# Variants of a nanobody against a lipocalin-like protein

The starting design was a 121-residue nanobody (VHH) modelled against a lipocalin-like domain-containing protein from Pseudomonadota. It lay across the target's strands and adjoining loops, using framework residues as well as all three CDRs.

Target sequence, possibly a single domain of the protein: MTMDTLEGIWRLVESQAWDEHDRPLPAPYGAHPIGTLVLTQGRMLAALCNGDNDRADGSPRAYSSYGGVYRFREPTLEVIVDLASDRSRIGSTQVREVVLMDERRILLRPPRRQYGSAIQRRELLWERAWTPGTP

Starting nanobody: EVQLVESGGGLVQAGGSLRLSCAASGFTIRDSLLDWYRQAPGKQRVVVASILHSDIRNYSNSVKGRFTISRDNAKNTVYLQMNSLKPEDTAVYYCAAHRIRGRRRLSDNYWGQGTQVTVSS

Co-folded model of the target and the binder:
């Protein structure tokens, strides 16, 4: 797409997860996720968190960030990570499948991965907030 | 109508190989996340291999290095090559497709009927 380059700024709309038995899990970033994904000049930066109300027990919100040099060859987004909230990602290549929903929305699917005690399948829905070349 | 039909199961000796096929109809597999699950007697069904429409593949630790998932978009078929089979691989194997229909955010889940694999010692 002209949208095939993914360049721009994207806002997280929804996160979904399933366990290895295909059972739905609580949304990784809550009912009101907050996230920004920036892709520009060959670099990607993403930060995502649970935007629900403050937790009564004071526990920290789910939070994830990572960034690096990216390449997009539809449908594959690859990121050579040079910064991340999860130290184990630094120096790795993170891969996301990109499903083009429409001109303004994409679904990112990472490979199944261990998150805490469970291997999870995740889908993250992003909506475009800014397109290169617009005021 | 969406259908997934598994084939290729059977009885095989330990150390042997089988290739499972899953033929899809009613949709094209090109844009789907495709999984193989297995259900051993008395156990919950569990994913063993996945392939994204981008051909990124993922495997459970129990089968990594022995099983290979692949797809043929022209034949609308996903495969599971199972090598170095062990008696603990004995299970019913299911193909599953998670496709996004139109502009919906939720994936639809479709399952095949399963094919029995029995690995004798």
């Amino acid at each position: 797409m002209t949208m095939d380059t993914l360049e721009g700024i994207w806002r997280l709309v929804e996160s979904q997860a399933w366990d290895e038995h295909d059972r739905p899990l609580p949304a990784p970033y809550g009912a009101h996720p907050i996230g920004t994904l920036v892709l520009t000049q060959g670099r990607m930066l993403a930060a995502l968190c649970n935007g629900d109300n403050d937790r009564a027990d004071g526990s920290p919100r789910a939070y994830s960030s990572y960034g690096g040099v990216y390449r997009f060859r539809e449908p594959t987004l690859e990121v050579i990570v040079d910064l991340a909230s999860d130290r184990s990602r630094i120096g790795s290549t993170q891969v996301r499948e990109v499903v083009l929903m429409d001109e303004r929305r994409i679904l990112l699917r990472p490979p199944r991965r261990q998150y805490g005690s469970a291997i999870q399948r995740r889908e993250l829905l992003w909506e475009r907030a800014w397109t290169p070349g617009t005021p | 109508e969406v259908q997934l039909v598994e084939s290729g199961g059977g009885l095989v000796q330990a150390g042997g190989s089988l290739r499972l096929s899953c033929a899809a109809s009613g949709f094209t597999i090109r844009d789907s996340l495709l999984d193989w699950y297995r259900q051993a007697p008395g156990k919950q069904r569990v994913v063993v291999a996945s392939i994204l429409h981008s051909d990124i593949r993922n495997y459970s630790n129990s089968v990594k290095g022995r099983f290979t998932i692949s797809r043929d978009n022209a034949k609308n078929t996903v495969y599971l090559q199972m090598n170095s089979l062990k008696p603990e691989d004995t299970a019913v194997y299911y193909c599953a497709a998670h496709r996004i229909r139109g502009r919906r955010r939720l994936s639809d889940n479709y399952w095949g009927q399963g094919t029995q694999v029995t690995v004798s010692s």

Numbering runs sequentially along each chain and follows no antibody scheme. The binder's framework rested against the target loop from E20 to R23, CDR2 covered target P75, V95, E97 and P111, and CDR3 reached target M101, L107 and R121. Binder D35, Y37, V47, S50 and N58 converged on target R112. All structures and outcomes here were computed, so experiments might show different effects on binding.

## Round 1: D35→N

Binder D35, in CDR1, formed a salt bridge with target R112. With asparagine there, the variant was expected to be a far weaker binder, and the start was kept. No reliable pose emerged. Asparagine has nearly the shape of aspartate but is neutral, which suggests that the charge mattered.

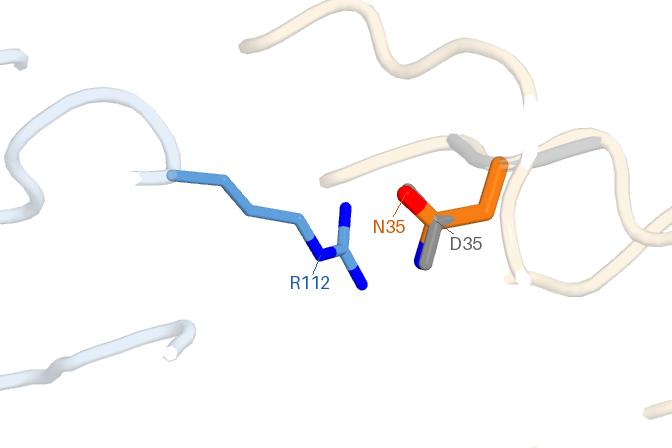
D35→N overlaid on the earlier pose near target R112, with the old side chain gray, the new one orange and target residues blue. Dashes in these pictures mark polar contacts in a single prediction; some don't hold up in repeat predictions, and the text doesn't count them.

## Round 2: H98→D

In CDR3, binder H98 lay against target R121 and made a backbone hydrogen bond to target R109. The aspartate variant was expected to be a weaker binder and was dropped. Its placement was uncertain. Although an acid might seem suited to these arginines, aspartate may have been too small to replace the ring's packing.

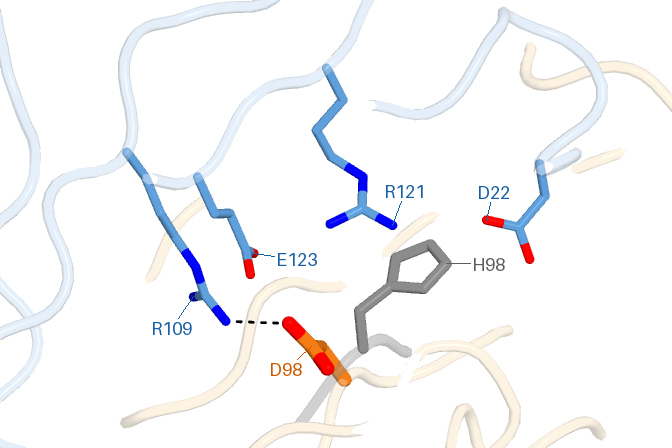
H98→D with target D22, R109, R121 and E123.

## Round 3: R105→S

Binder R105, also in CDR3, only grazed target E14 and M101. Serine was expected to give a comparable binder, so the start remained the best design so far. The new residue held no lasting contact, and binder N58 stopped packing against target R112. The arginine had probably contributed little.

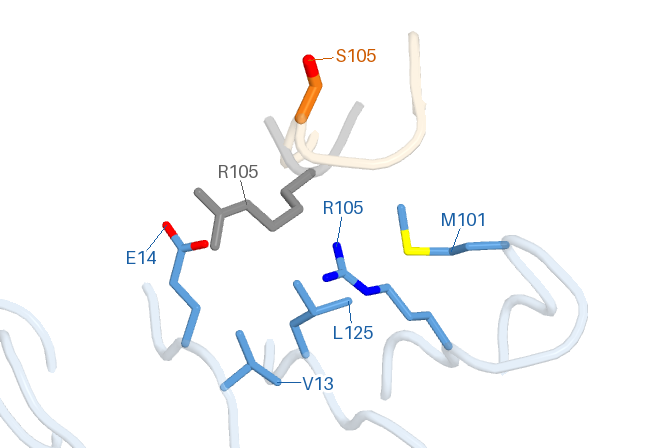
Binder R105→S with target V13, E14, M101 and L125.

## Round 4: L52→Y/N58→R/I100→F

In CDR2, binder L52 touched target E97, while binder N58 rested on target R112 and hydrogen-bonded to its backbone. Binder I100, in CDR3, met target V99, M101 and L107. A weaker binder was predicted, and the replacements were discarded. The variant could not be placed reliably. An arginine beside target R112 may have been repelled, but no single replacement could be blamed.

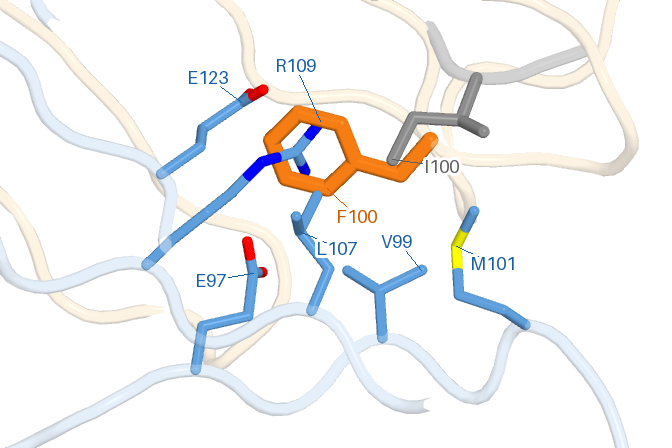
I100→F overlaid on the earlier pose near target V99, M101 and L107.

## Round 5: L52→Y/N58→K/H98→D

These replacements involved binder L52 on target E97, binder N58 on target R112, and binder H98 by target R109 and R121. The combination was expected to be a weaker binder than the start, which was retained. There was no dependable pose to inspect. H98→D had been unfavorable alone and might account for the loss, leaving the other two effects unresolved.

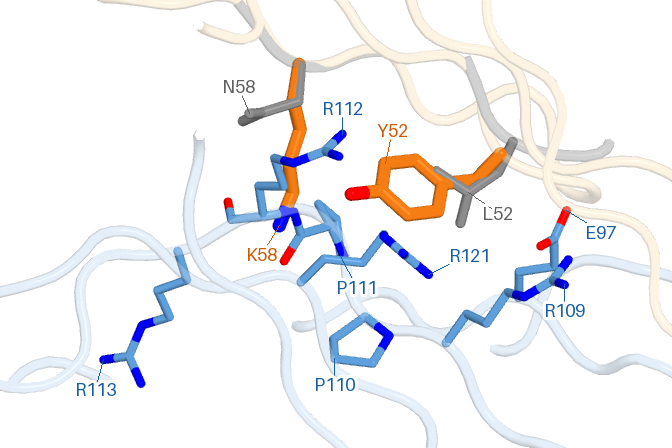
L52→Y/N58→K overlaid on the earlier pose near target E97, P111 and R112.

## Round 6: L52→F

Binder L52 packed only against target E97. With phenylalanine, the nanobody was expected to be a stronger binder and became the best design so far. F52 kept that contact and also reached target R109, P110 and P111. The broad ring probably covered surface that leucine could not, and prolines make good partners for aromatic faces.

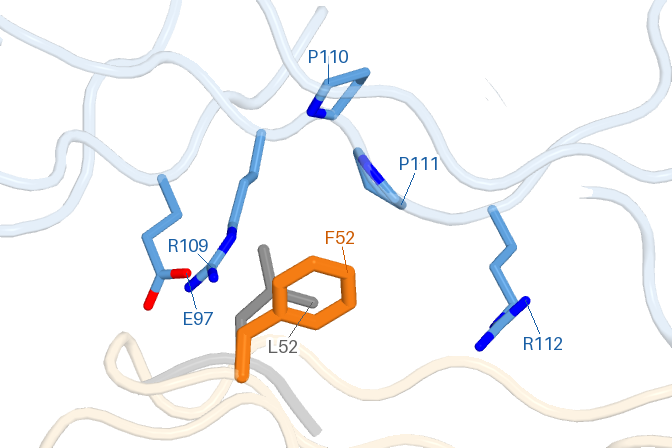
L52→F with target E97, R109, P110 and P111.

## Round 7: L33→E

Binder L33, in CDR1, leaned on target R121. Glutamate was expected to make a weaker binder than the F52 design and was not adopted. E33 formed a salt bridge with target R109 but also sat near the negative target E97. The pose shifted, and binder Y37 and Q44 lost packing against target H21. Repulsion and the disturbed framework contacts may have outweighed the new bridge.

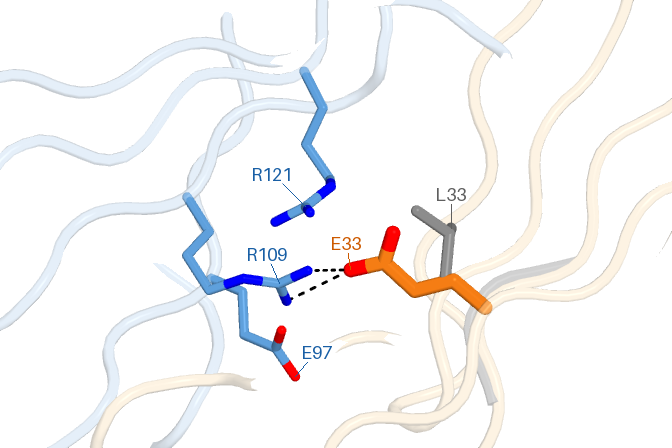
L33→E with target E97, R109 and R121, the old binder overlaid on the new pose.

## Round 8: H53→Y

In CDR2, binder H53 rested on target P75 and E97, with a backbone hydrogen bond to the latter. Predicted binding was about the same with tyrosine, so histidine stayed. Y53 reproduced those contacts, probably because either ring could supply them. Gains elsewhere, including binder L106 against target L107 and L125, brought no evident benefit.

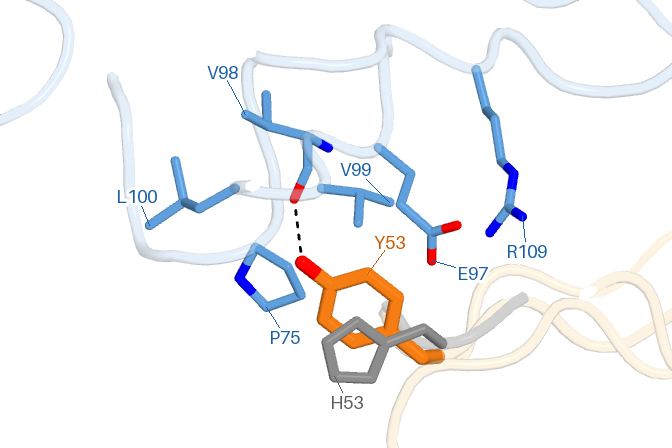
H53→Y with target P75, E97, V98 and V99.

## Round 9: H53→R

Arginine next replaced binder H53 over target P75 and E97. This variant was expected to be a binder of similar strength, and the F52 design stood. R53 kept the old contacts, adding a salt bridge to target E74 and a hydrogen bond to the backbone of target V98. The cost of ordering and desolvating a long side chain may have offset these additions.

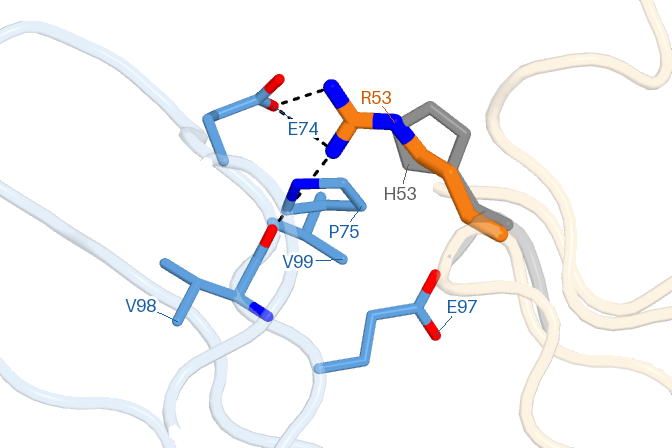
H53→R with target E74, P75, E97 and V98.

## Round 10: S54→R/N58→F/R105→H

In the F52 design, binder S54 touched target P75 and made a backbone hydrogen bond to target E97. Binder N58 met target P111 and the backbone of target R112, while binder R105 had no stable partner. The result was expected to be a far stronger binder, and all three replacements were carried forward.

R54 lay against target T76 and formed a salt bridge with target E78. F58 covered target R112 and I119, and H105 hydrogen-bonded to target Q16 while touching target M101 and L107. Binder F52 gained target V95 and lost target R109. Both charge pairing and added packing plausibly helped, though their shares could not be separated.

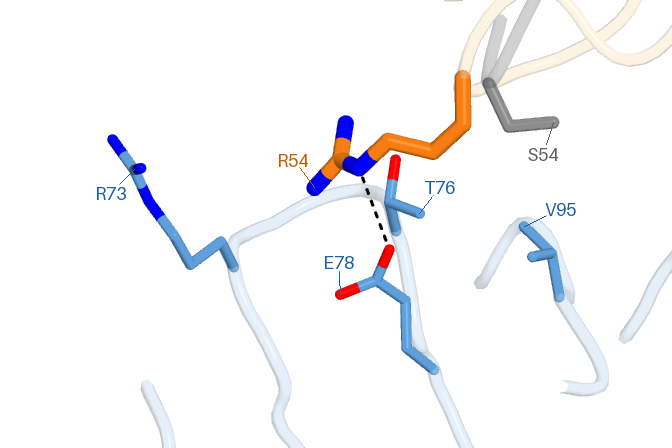
S54→R with target R73, T76, E78 and V95, the old binder overlaid on the new pose.

## Round 11: L33→E

Glutamate was tried again at binder L33, which still rested on target R121 in the round 10 design. Here the variant was expected to be a stronger binder, and it became the best design so far. E33 again paired with target R109, now without the close approach to target E97, and binder H53 gained a hydrogen bond to that glutamate. The intervening replacements may have seated the nanobody so that the bridge came without the repulsion.

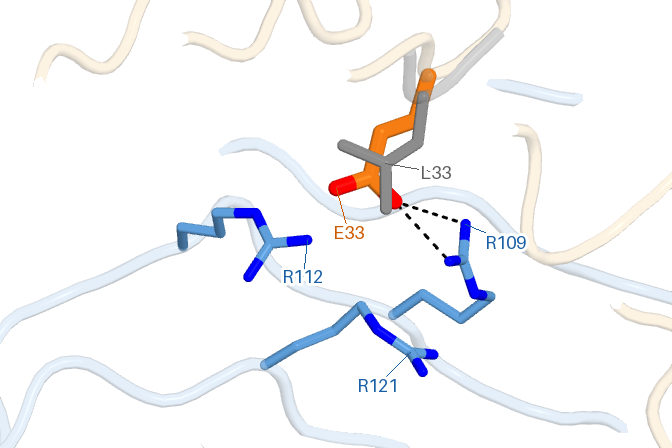
L33→E with target R109, R112 and R121.

## Round 12: H98→Y

Binder H98 now both packed against and hydrogen-bonded to target R121. Tyrosine was expected to yield a weaker binder and was set aside. Y98 touched target R109 and R121 but lacked the hydrogen bond, and binder R99 lost its packing on target L107. Together with round 2, this suggested that histidine's size and polarity both suited the site.

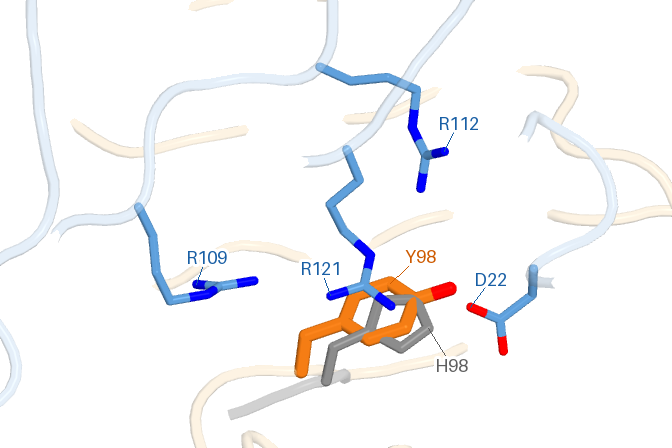
H98→Y with target D22, R109, R112 and R121.

## Round 13: E33→R/F52→V/F58→M

Binder E33 paired with target R109, binder F52 covered target V95, P110 and P111, and binder F58 lay on target R112 and I119. Replacing all three was expected to give a far weaker binder, so the round 11 design stayed. No trustworthy pose was found. Putting a positive charge near an arginine and removing two rings could each have hurt.

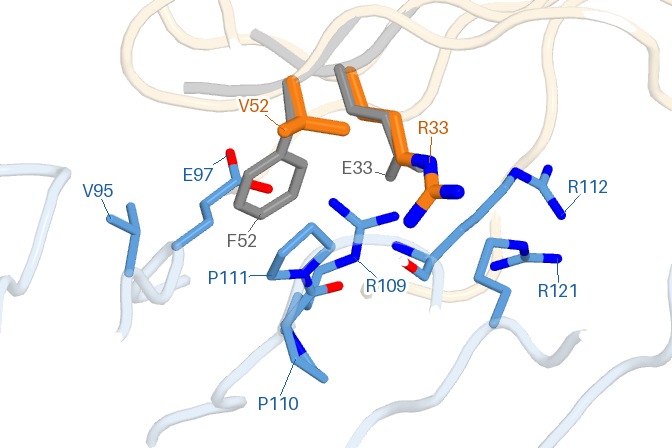
E33→R/F52→V overlaid on the earlier pose near target V95, R109, P110 and P111.

## Round 14: F58→E

Binder F58, against target R112 and I119, was replaced alone. The glutamate variant was expected to be a far weaker binder and was not kept. E58 scarcely reached either residue, and binder H53 lost its packing on target P75 and T76. This site apparently favored a broad nonpolar face over an opposite charge, even beside an arginine.

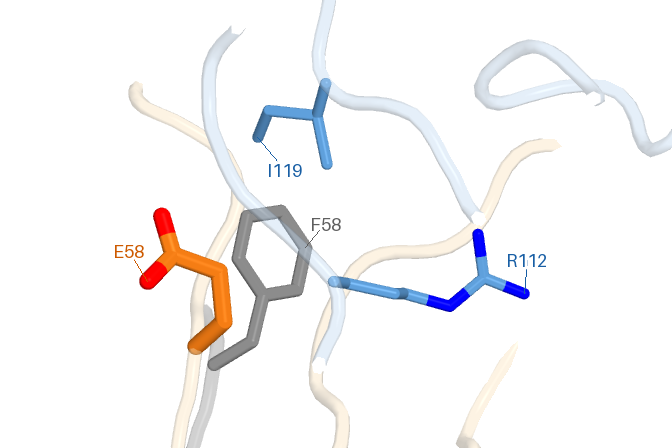
F58→E with target R112 and I119.

## Round 15: H53→M

Binder H53 touched target P75, T76 and E97, hydrogen-bonding to the last two. With methionine, the design was expected to be an about equally strong binder, and histidine was retained. M53 lost the hydrogen bonds but packed against the same residues plus target V95, while binder E33 gained a bridge to target R112. As with tyrosine and arginine, preserved packing seemed sufficient.

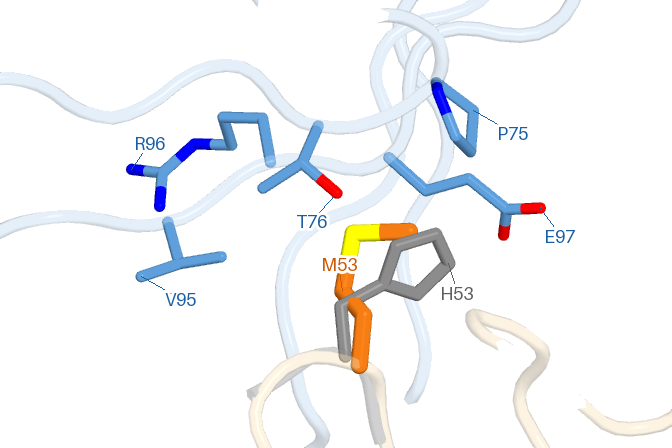
H53→M with target P75, T76, V95 and E97.

## The final design: L33→E/L52→F/S54→R/N58→F/R105→H

The round 11 design was the best overall. It had a confidently modelled interface and was expected to be a far stronger binder than the start.

Final nanobody: EVQLVESGGGLVQAGGSLRLSCAASGFTIRDSELDWYRQAPGKQRVVVASIFHRDIRFYSNSVKGRFTISRDNAKNTVYLQMNSLKPEDTAVYYCAAHRIRGRRHLSDNYWGQGTQVTVSS

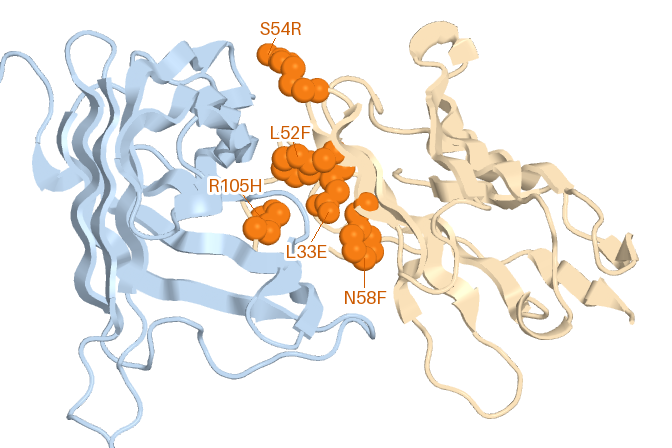
The whole final complex, with the target pale blue, the binder pale orange and side chains that differ from the start as orange spheres.

The predictions favored a binder built around the target's arginines: an acid at binder 35 for target R112, histidine at binder 98 for target R121, and glutamate at binder 33 for target R109, apparently only when it stayed clear of target E97. In CDR2, they favored phenylalanine at 52 over target P110 and P111, and another at 58 over target R112 and I119. Binder R54, paired with target E78, and binder H105 were supported only as part of a group, and H105 made no steady contact in the final model. The framework contacts with target E20 to R23 largely persisted, but those binder positions were never varied.

Binder position 53 tolerated several large side chains. The changes to avoid, by these predictions, were neutralizing binder D35, exchanging binder H98 for aspartate or tyrosine, and trading the ring at binder 58 for an acid.